Client: How can a nanobody hold a surface where a helix, strands and loops meet, with oily and polar groups side by side? The target is a DUF4258 domain-containing protein from Brevibacterium.

Target sequence: MQLNITKHARDRFVDRGVTDEDVENAMLHYHTTYPTPKPSVCFEGPGLNGDTLRIWCPPDEAGPEEFTIKSVAWKGVD

Starting nanobody: QVQLVETGGGLVQAGGSLRLSCAASGRTLRNYDMAWFRQAPGTEREFVALINVFGGTNYADSVKGRFVISRDNDKNMAYLQMNSLKSEDTAIYYCGAHYPGGPFTGGKPESYDYWGQGTQVTVSS

Predicted starting complex, target first:
Amino acid sequence: MQLNITKHARDRFVDRGVTDEDVENAMLHYHTTYPTPKPSVCFEGPGLNGDTLRIWCPPDEAGPEEFTIKSVAWKGVD
Amino acid sequence: QVQLVETGGGLVQAGGSLRLSCAASGRTLRNYDMAWFRQAPGTEREFVALINVFGGTNYADSVKGRFVISRDNDKNMAYLQMNSLKSEDTAIYYCGAHYPGGPFTGGKPESYDYWGQGTQVTVSS
Repeated sequence: MQLNITKHARDRFVDRGVTDEDVENAMLHYHTTYPTPKPSVCFEGPGLNGDTLRIWCPPDEAGPEEFTIKSVAWKGVD
Repeated sequence: QVQLVETGGGLVQAGGSLRLSCAASGRTLRNYDMAWFRQAPGTEREFVALINVFGGTNYADSVKGRFVISRDNDKNMAYLQMNSLKSEDTAIYYCGAHYPGGPFTGGKPESYDYWGQGTQVTVSS
């Protein structure tokens, strides 16, 4: 699995204390997805500490080989 | 369209093992989340196990450590290895498939786009 992390997503990693390993774990173990405006798809899964991480990706990109990340946020933290 | 067919069910004594198979046709399973659910008479379909498109797994607490979900994308198959079976595992087991990108909650049967017909597992004491 290769993650393509946009500049915007990298800024969110820094601002929100999210690591690449958190994202990889959440994508391996996601339990919820739903479409969102812009359009995008949100994936929800556990980060390394077990808290739920939300990951936004372009629509139609469900392939296992390469994955673009538009943004990230911990669920319940604004 | 995807067609799913479960096999491998049967009668087994408590403590025994079974391996369920889910064969898909119509499309490759490579791009689908796959899950096993089960249903005993008079109950709702209960989540058992999930393997997502990246190979990550999730299990119901009642089966953790005893059941193992897996997939073989080259053979277009998903599997459920069931060990240390108990009488409460008696149910019809269903294989389900979900295409990521739409609404999905992995433990909810409503999230799955395709279902097999089910295979009966009966665990005797």

Consultant: It has to repay the cost of stripping water from that surface. Every structure and binding outcome here is computed, and none is measured. Numbering runs sequentially along each chain, without an antibody scheme. The starting nanobody, our first lead, has no reliable predicted pose, so its contacts are unknown.

Client: Take binder mutations D33I in CDR1 and T105D in CDR3. Would you keep this mutant or drop it?

Consultant: Either way; predicted binding hardly shifts, so the lead stays. I33 rests against target Y30, and D105 grazes target H31 and T32. These contacts apparently add little.

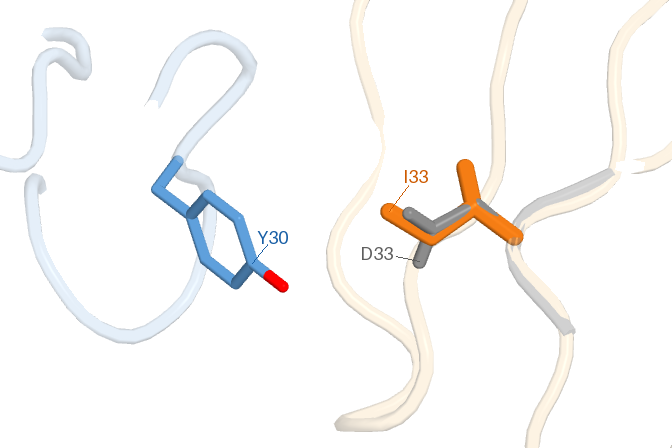
D33I near target Y30, with the old binder overlaid on the new pose, the old side chain gray, the new one orange and the target blue. Only one of the repeated predictions is pictured each time, with dashes for its possible hydrogen bonds; a bond that most other predictions lack is treated as absent in the text.

Client: How do G56L in CDR2 and G101A in CDR3 stack up against the current lead?

Consultant: Behind it in predicted binding, and still without a settled pose. Both replace flexible glycines, which may restrict the loops, but no contacts explain the loss.

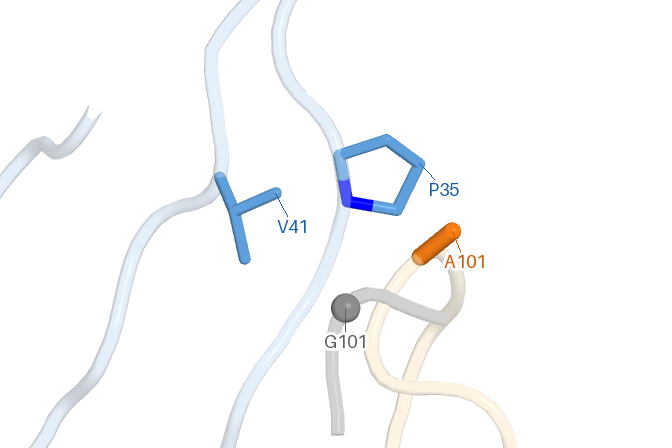
G101A with target P35 and V41.

Client: How does F54D with G56N, both in CDR2, compare in affinity?

Consultant: It is predicted to fall short of the lead. The pose remains uncertain, so trading an aromatic ring for a charge is only a possible cause.

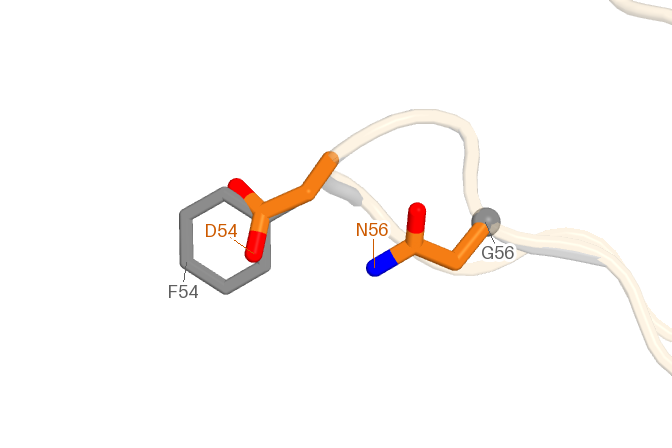
F54D and G56N, with the old binder overlaid on the new pose and no target residue near enough to draw.

Client: Keep or drop T57S, also in CDR2?

Consultant: Drop it; modelled binding suffers. Only a methyl group is removed, and without a dependable pose I cannot say why that matters.

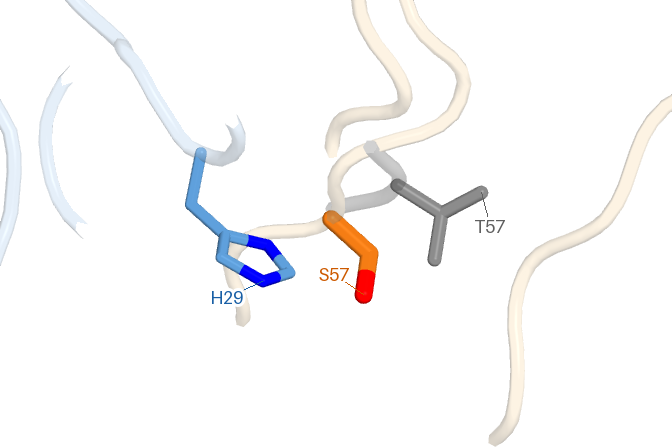
T57S beside target H29.

Client: Where does F104Y with G106E, in CDR3, stand against the lead?

Consultant: Far ahead in predicted binding, and it becomes the current lead. A defined pose appears. Y104 lies along target Y30, H31, T32 and T33, making a backbone-to-backbone hydrogen bond with T33. E106 packs against target H31 and pairs with its backbone too. CDR3 seems to fasten onto a strand edge, though neither mutation can take the credit alone.

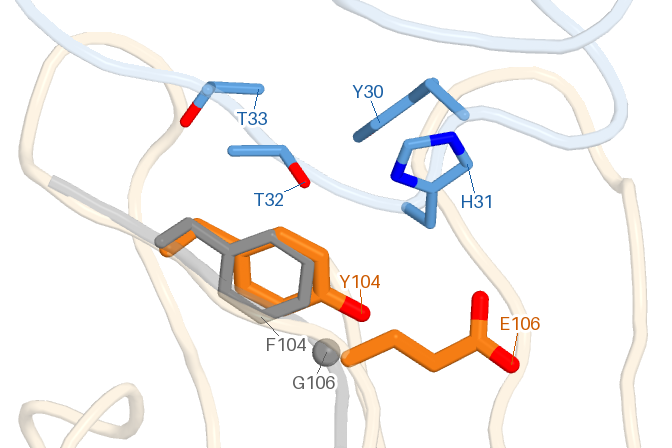
F104Y and G106E along target Y30, H31, T32 and T33.

Client: Next come N31F, N52V, F54Y and Y104F. Binder N31 brushes target G63 and P64. N52 hydrogen-bonds to the backbone of target M27 and L28 and packs on Y30. F54 sits among target M1, M27, Y30, P64 and F67, while Y104 lines the strand. How does affinity compare?

Consultant: The prediction falls far short of the lead, and the pose becomes unreliable. Valine cannot make the side-chain hydrogen bonds of N52, and Y54 brings a hydroxyl to a mostly oily patch. Either could hurt, as could the other mutations.

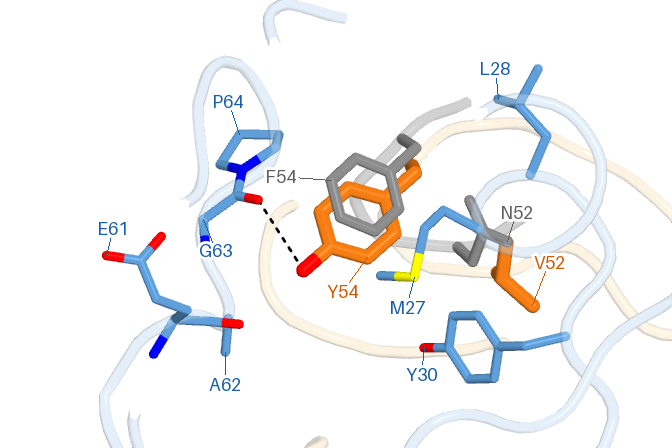
F54Y and N52V near target M27, L28, Y30 and P64.

Client: Consider P100K, G102D, P103D and Y104S in CDR3. P100 touches target F43, the G102 backbone bonds to target T33, P103 rests on target P35, and Y104 covers target Y30 through T33. Keep or drop?

Consultant: Drop it; computed binding weakens. K100 still meets F43 and hydrogen-bonds to the target P59 backbone, but D102, D103 and S104 only skim the strand. Binder R30 also loses its salt bridge to target E65. Replacing rings with polar groups probably gives up too much packing.

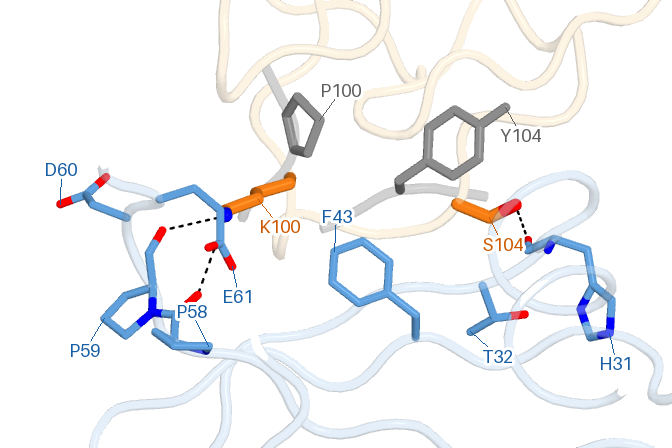
P100K and Y104S with target H31, T32, F43 and P59.

Client: G55P changes a CDR2 glycine that just reaches target L28, and Y104D changes the ring on the strand. How does the pair stack up?

Consultant: Far behind the lead in the prediction, with no trustworthy pose. Proline may distort CDR2, while aspartate offers a charge where a broad ring lay. Their effects cannot be separated.

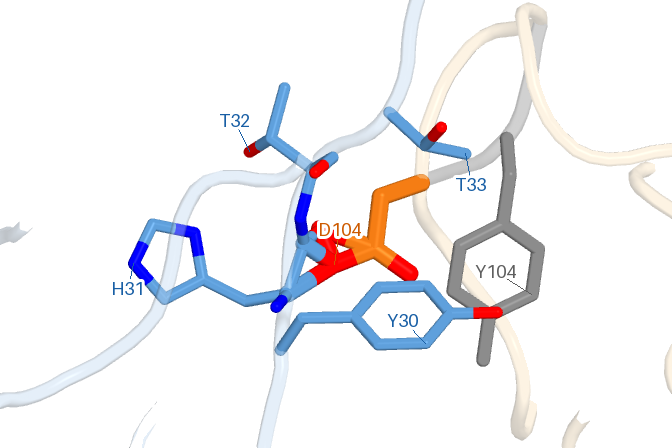
Y104D with target Y30, H31, T32 and T33.

Client: F54K alone replaces the ring among target M1, M27, Y30, P64 and F67. How does its affinity compare?

Consultant: It is expected to fall far below the lead, and no convincing pose remains. This mutant isolates position 54. The likely problem is losing the ring's packing and putting a charge among hydrophobic neighbours.

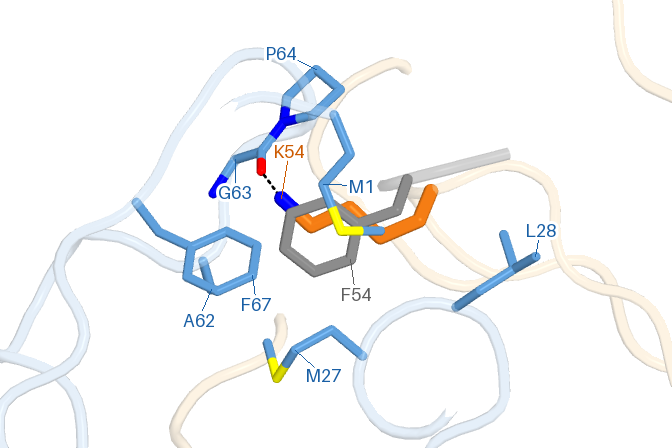
F54K near target M1, M27, P64 and F67.

Client: What about Y104F with E106P? Y104 and E106 pair with the backbone of target T33 and H31, respectively. Would you keep it?

Consultant: Drop it; predicted binding declines. F104 retains packing on target Y30 and T33 but loses the backbone bond, and P106 makes no lasting contact. Binder G102 and P103 also lose their hold, although binder Y99 gains one on target D60. Proline has no backbone NH to donate, which may undo the pairing, so I cannot blame the missing tyrosine hydroxyl alone.

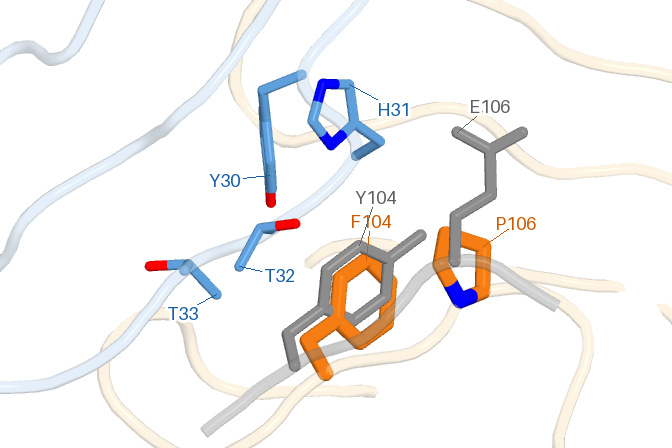
Y104F and E106P beside target Y30, H31, T32 and T33.

Client: G101V changes a glycine barely reaching target P35 and V41, and Y104V shrinks the ring spanning target Y30 through T33. Where does this mutant stand?

Consultant: Behind the lead in modelled binding. The pose shifts: V104 packs on target Y30 and H31 and pairs with the H31 backbone, while the V101 and G102 backbones bond to target T33. Binder F54 leaves target M1 and P64 and gains F43. The new arrangement apparently does not repay the lost packing.

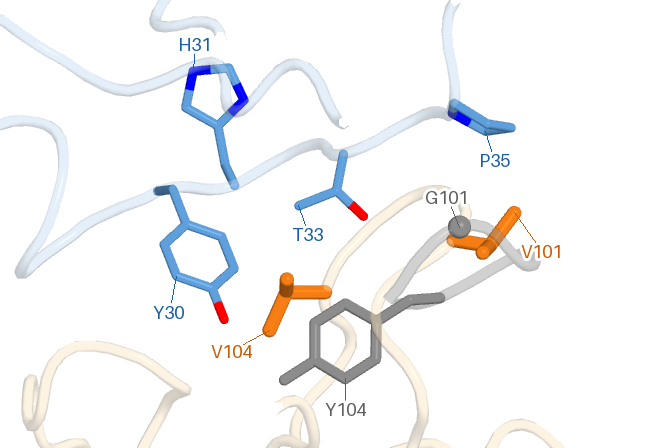
Y104V and G101V near target Y30, H31, T33 and P35, with the old binder overlaid on the new pose.

Client: P100I replaces the CDR3 proline against target F43. How does it compare in affinity?

Consultant: It is predicted to outperform the lead by a wide margin, and is carried forward. I100 also packs on F43, and binder R30 stops packing on target E65, so the contacts do not explain the gain. Isoleucine may fit the aromatic ring better, or free the backbone from proline's constraint.

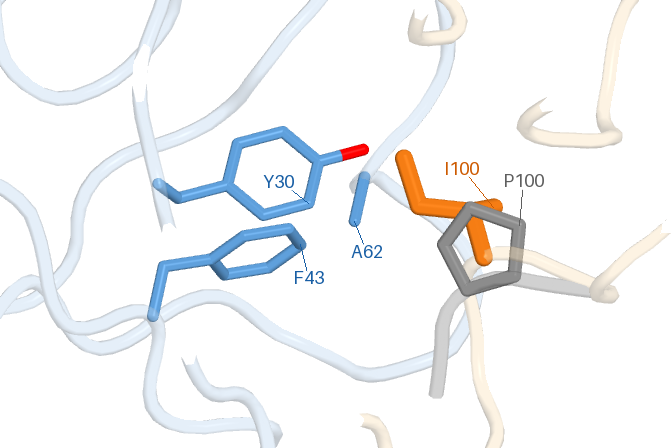
P100I with target Y30, F43 and A62.

Client: Now D33N with I100E. Binder D33 hydrogen-bonds to target Y30 and packs against it, and I100 leans on target F43. Keep or drop?

Consultant: Drop it; expected binding suffers badly, and the pose is no longer credible. A carboxylate against F43 is plausibly costly, and asparagine may accept the tyrosine's hydrogen bond less well. Either or both could be responsible.

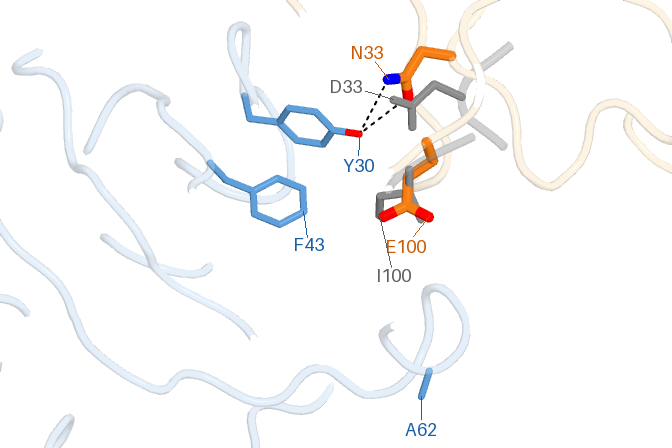
I100E and D33N near target Y30, F43 and A62.

Client: G56R changes a CDR2 glycine that only grazes target L28. How does it stack up?

Consultant: Far behind the lead in predicted binding. Yet R56 hydrogen-bonds to the backbone of target L28 and Y30 and packs on L28 and H29. Meanwhile binder N52 loses its bond to target M27, and F54 loses target G63. Leucine and asparagine here also appeared in poorer mutants, so the loop may need glycine's shape more than extra contacts.

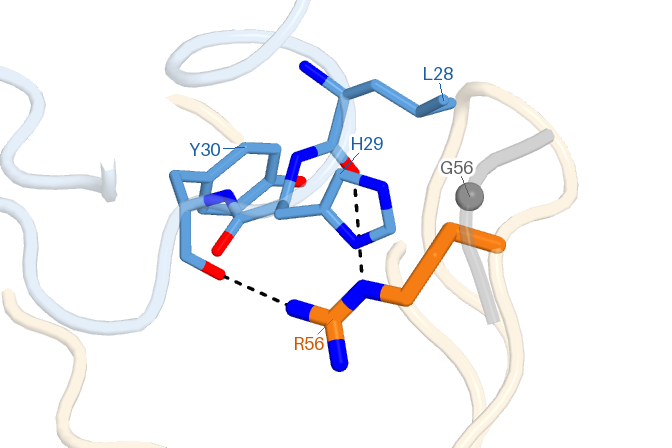
G56R with target L28, H29 and Y30.

Client: F54W enlarges the ring that now touches target M1, M27, Y30, G63, P64 and F67. How does affinity compare?

Consultant: It falls well short of the lead in the prediction, a large loss. W54 keeps M1, M27, P64 and F67 but misses Y30 and G63. Together with the earlier substitutions here, this suggests a patch that selects for phenylalanine's shape as well as its oiliness.

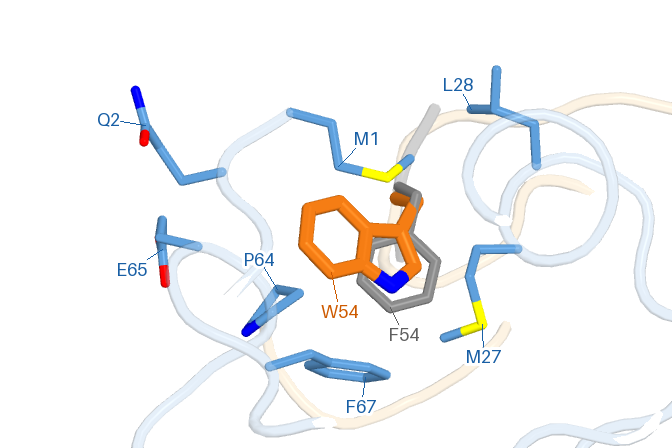
F54W among target M1, M27, P64 and F67.

Client: Take R30S, T57S, Y104W and K108E. Binder R30 now only brushes target P64 and E65, and T57 brushes target L28 and H29. Y104 lines the strand, and K108 has no steady partner. Keep or drop?

Consultant: Keep it; predicted binding improves, making this the current lead. W104 preserves the packing from target Y30 through T33 and the backbone pairing with T33. The S57 backbone bonds to target H29, as does binder N58, and binder N31 packs on target P64. S30 barely reaches P64, and E108 stays unengaged. A broader ring or a better seated CDR2 may help, but no mutation is isolated, and T57S alone fared worse in the starting nanobody.

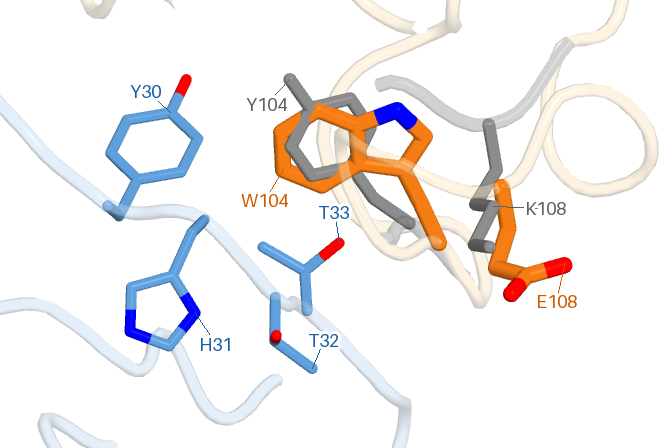
Y104W and K108E, with target Y30, H31, T32 and T33.

Client: N31L changes the CDR1 residue on target P64, and E106Q changes the one paired with target H31. Where does that stand?

Consultant: Behind the lead in computed binding. Q106 keeps the packing and backbone bond to H31, but L31 makes no stable contact, and binder V53 also leaves P64. Loosening around P64 is a plausible cause, though removing the charge at 106 may contribute.

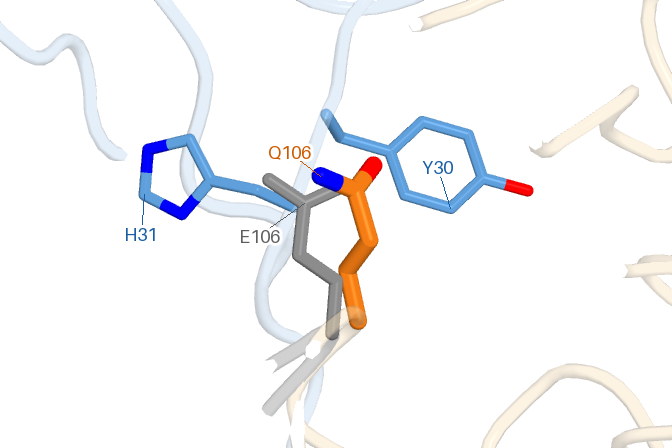
E106Q beside target Y30 and H31.

Client: Which design is best overall?

Consultant: The one carrying R30S, T57S, P100I, F104W, G106E and K108E relative to the start. Its predicted binding is far better, and its modelled interface is confident.

Final sequence: QVQLVETGGGLVQAGGSLRLSCAASGRTLSNYDMAWFRQAPGTEREFVALINVFGGSNYADSVKGRFVISRDNDKNMAYLQMNSLKSEDTAIYYCGAHYIGGPWTEGEPESYDYWGQGTQVTVSS

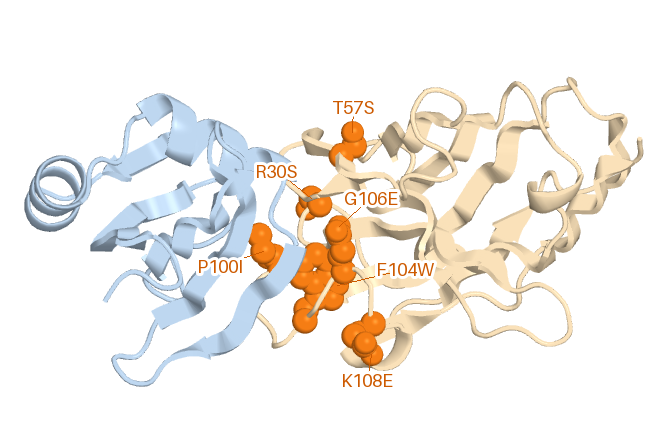
The final complex, with the target pale blue, the binder pale orange and side chains differing from the start as orange spheres.

Client: What does this target want from a binder?

Consultant: The predictions favor hydrophobic packing combined with backbone hydrogen bonds. On the binder, that means phenylalanine at 54 for the patch around target M27, P64 and F67, and isoleucine at 100 against target F43. Position 104 appears to suit a large aromatic, tryptophan or tyrosine, along target Y30 through T33, although it was never changed alone. The backbones of G102, W104 and E106 hold that strand, with P103 on target P35. Polar D33 bonds to target Y30, while N52, S57 and N58 secure the stretch from target M27 to Y30.

The predictions argue most directly against lysine or tryptophan at 54 and arginine in place of G56. Less certainly, because the mutations came in groups, they disfavor charges at 100, small side chains at 104 and proline at 55 or 106.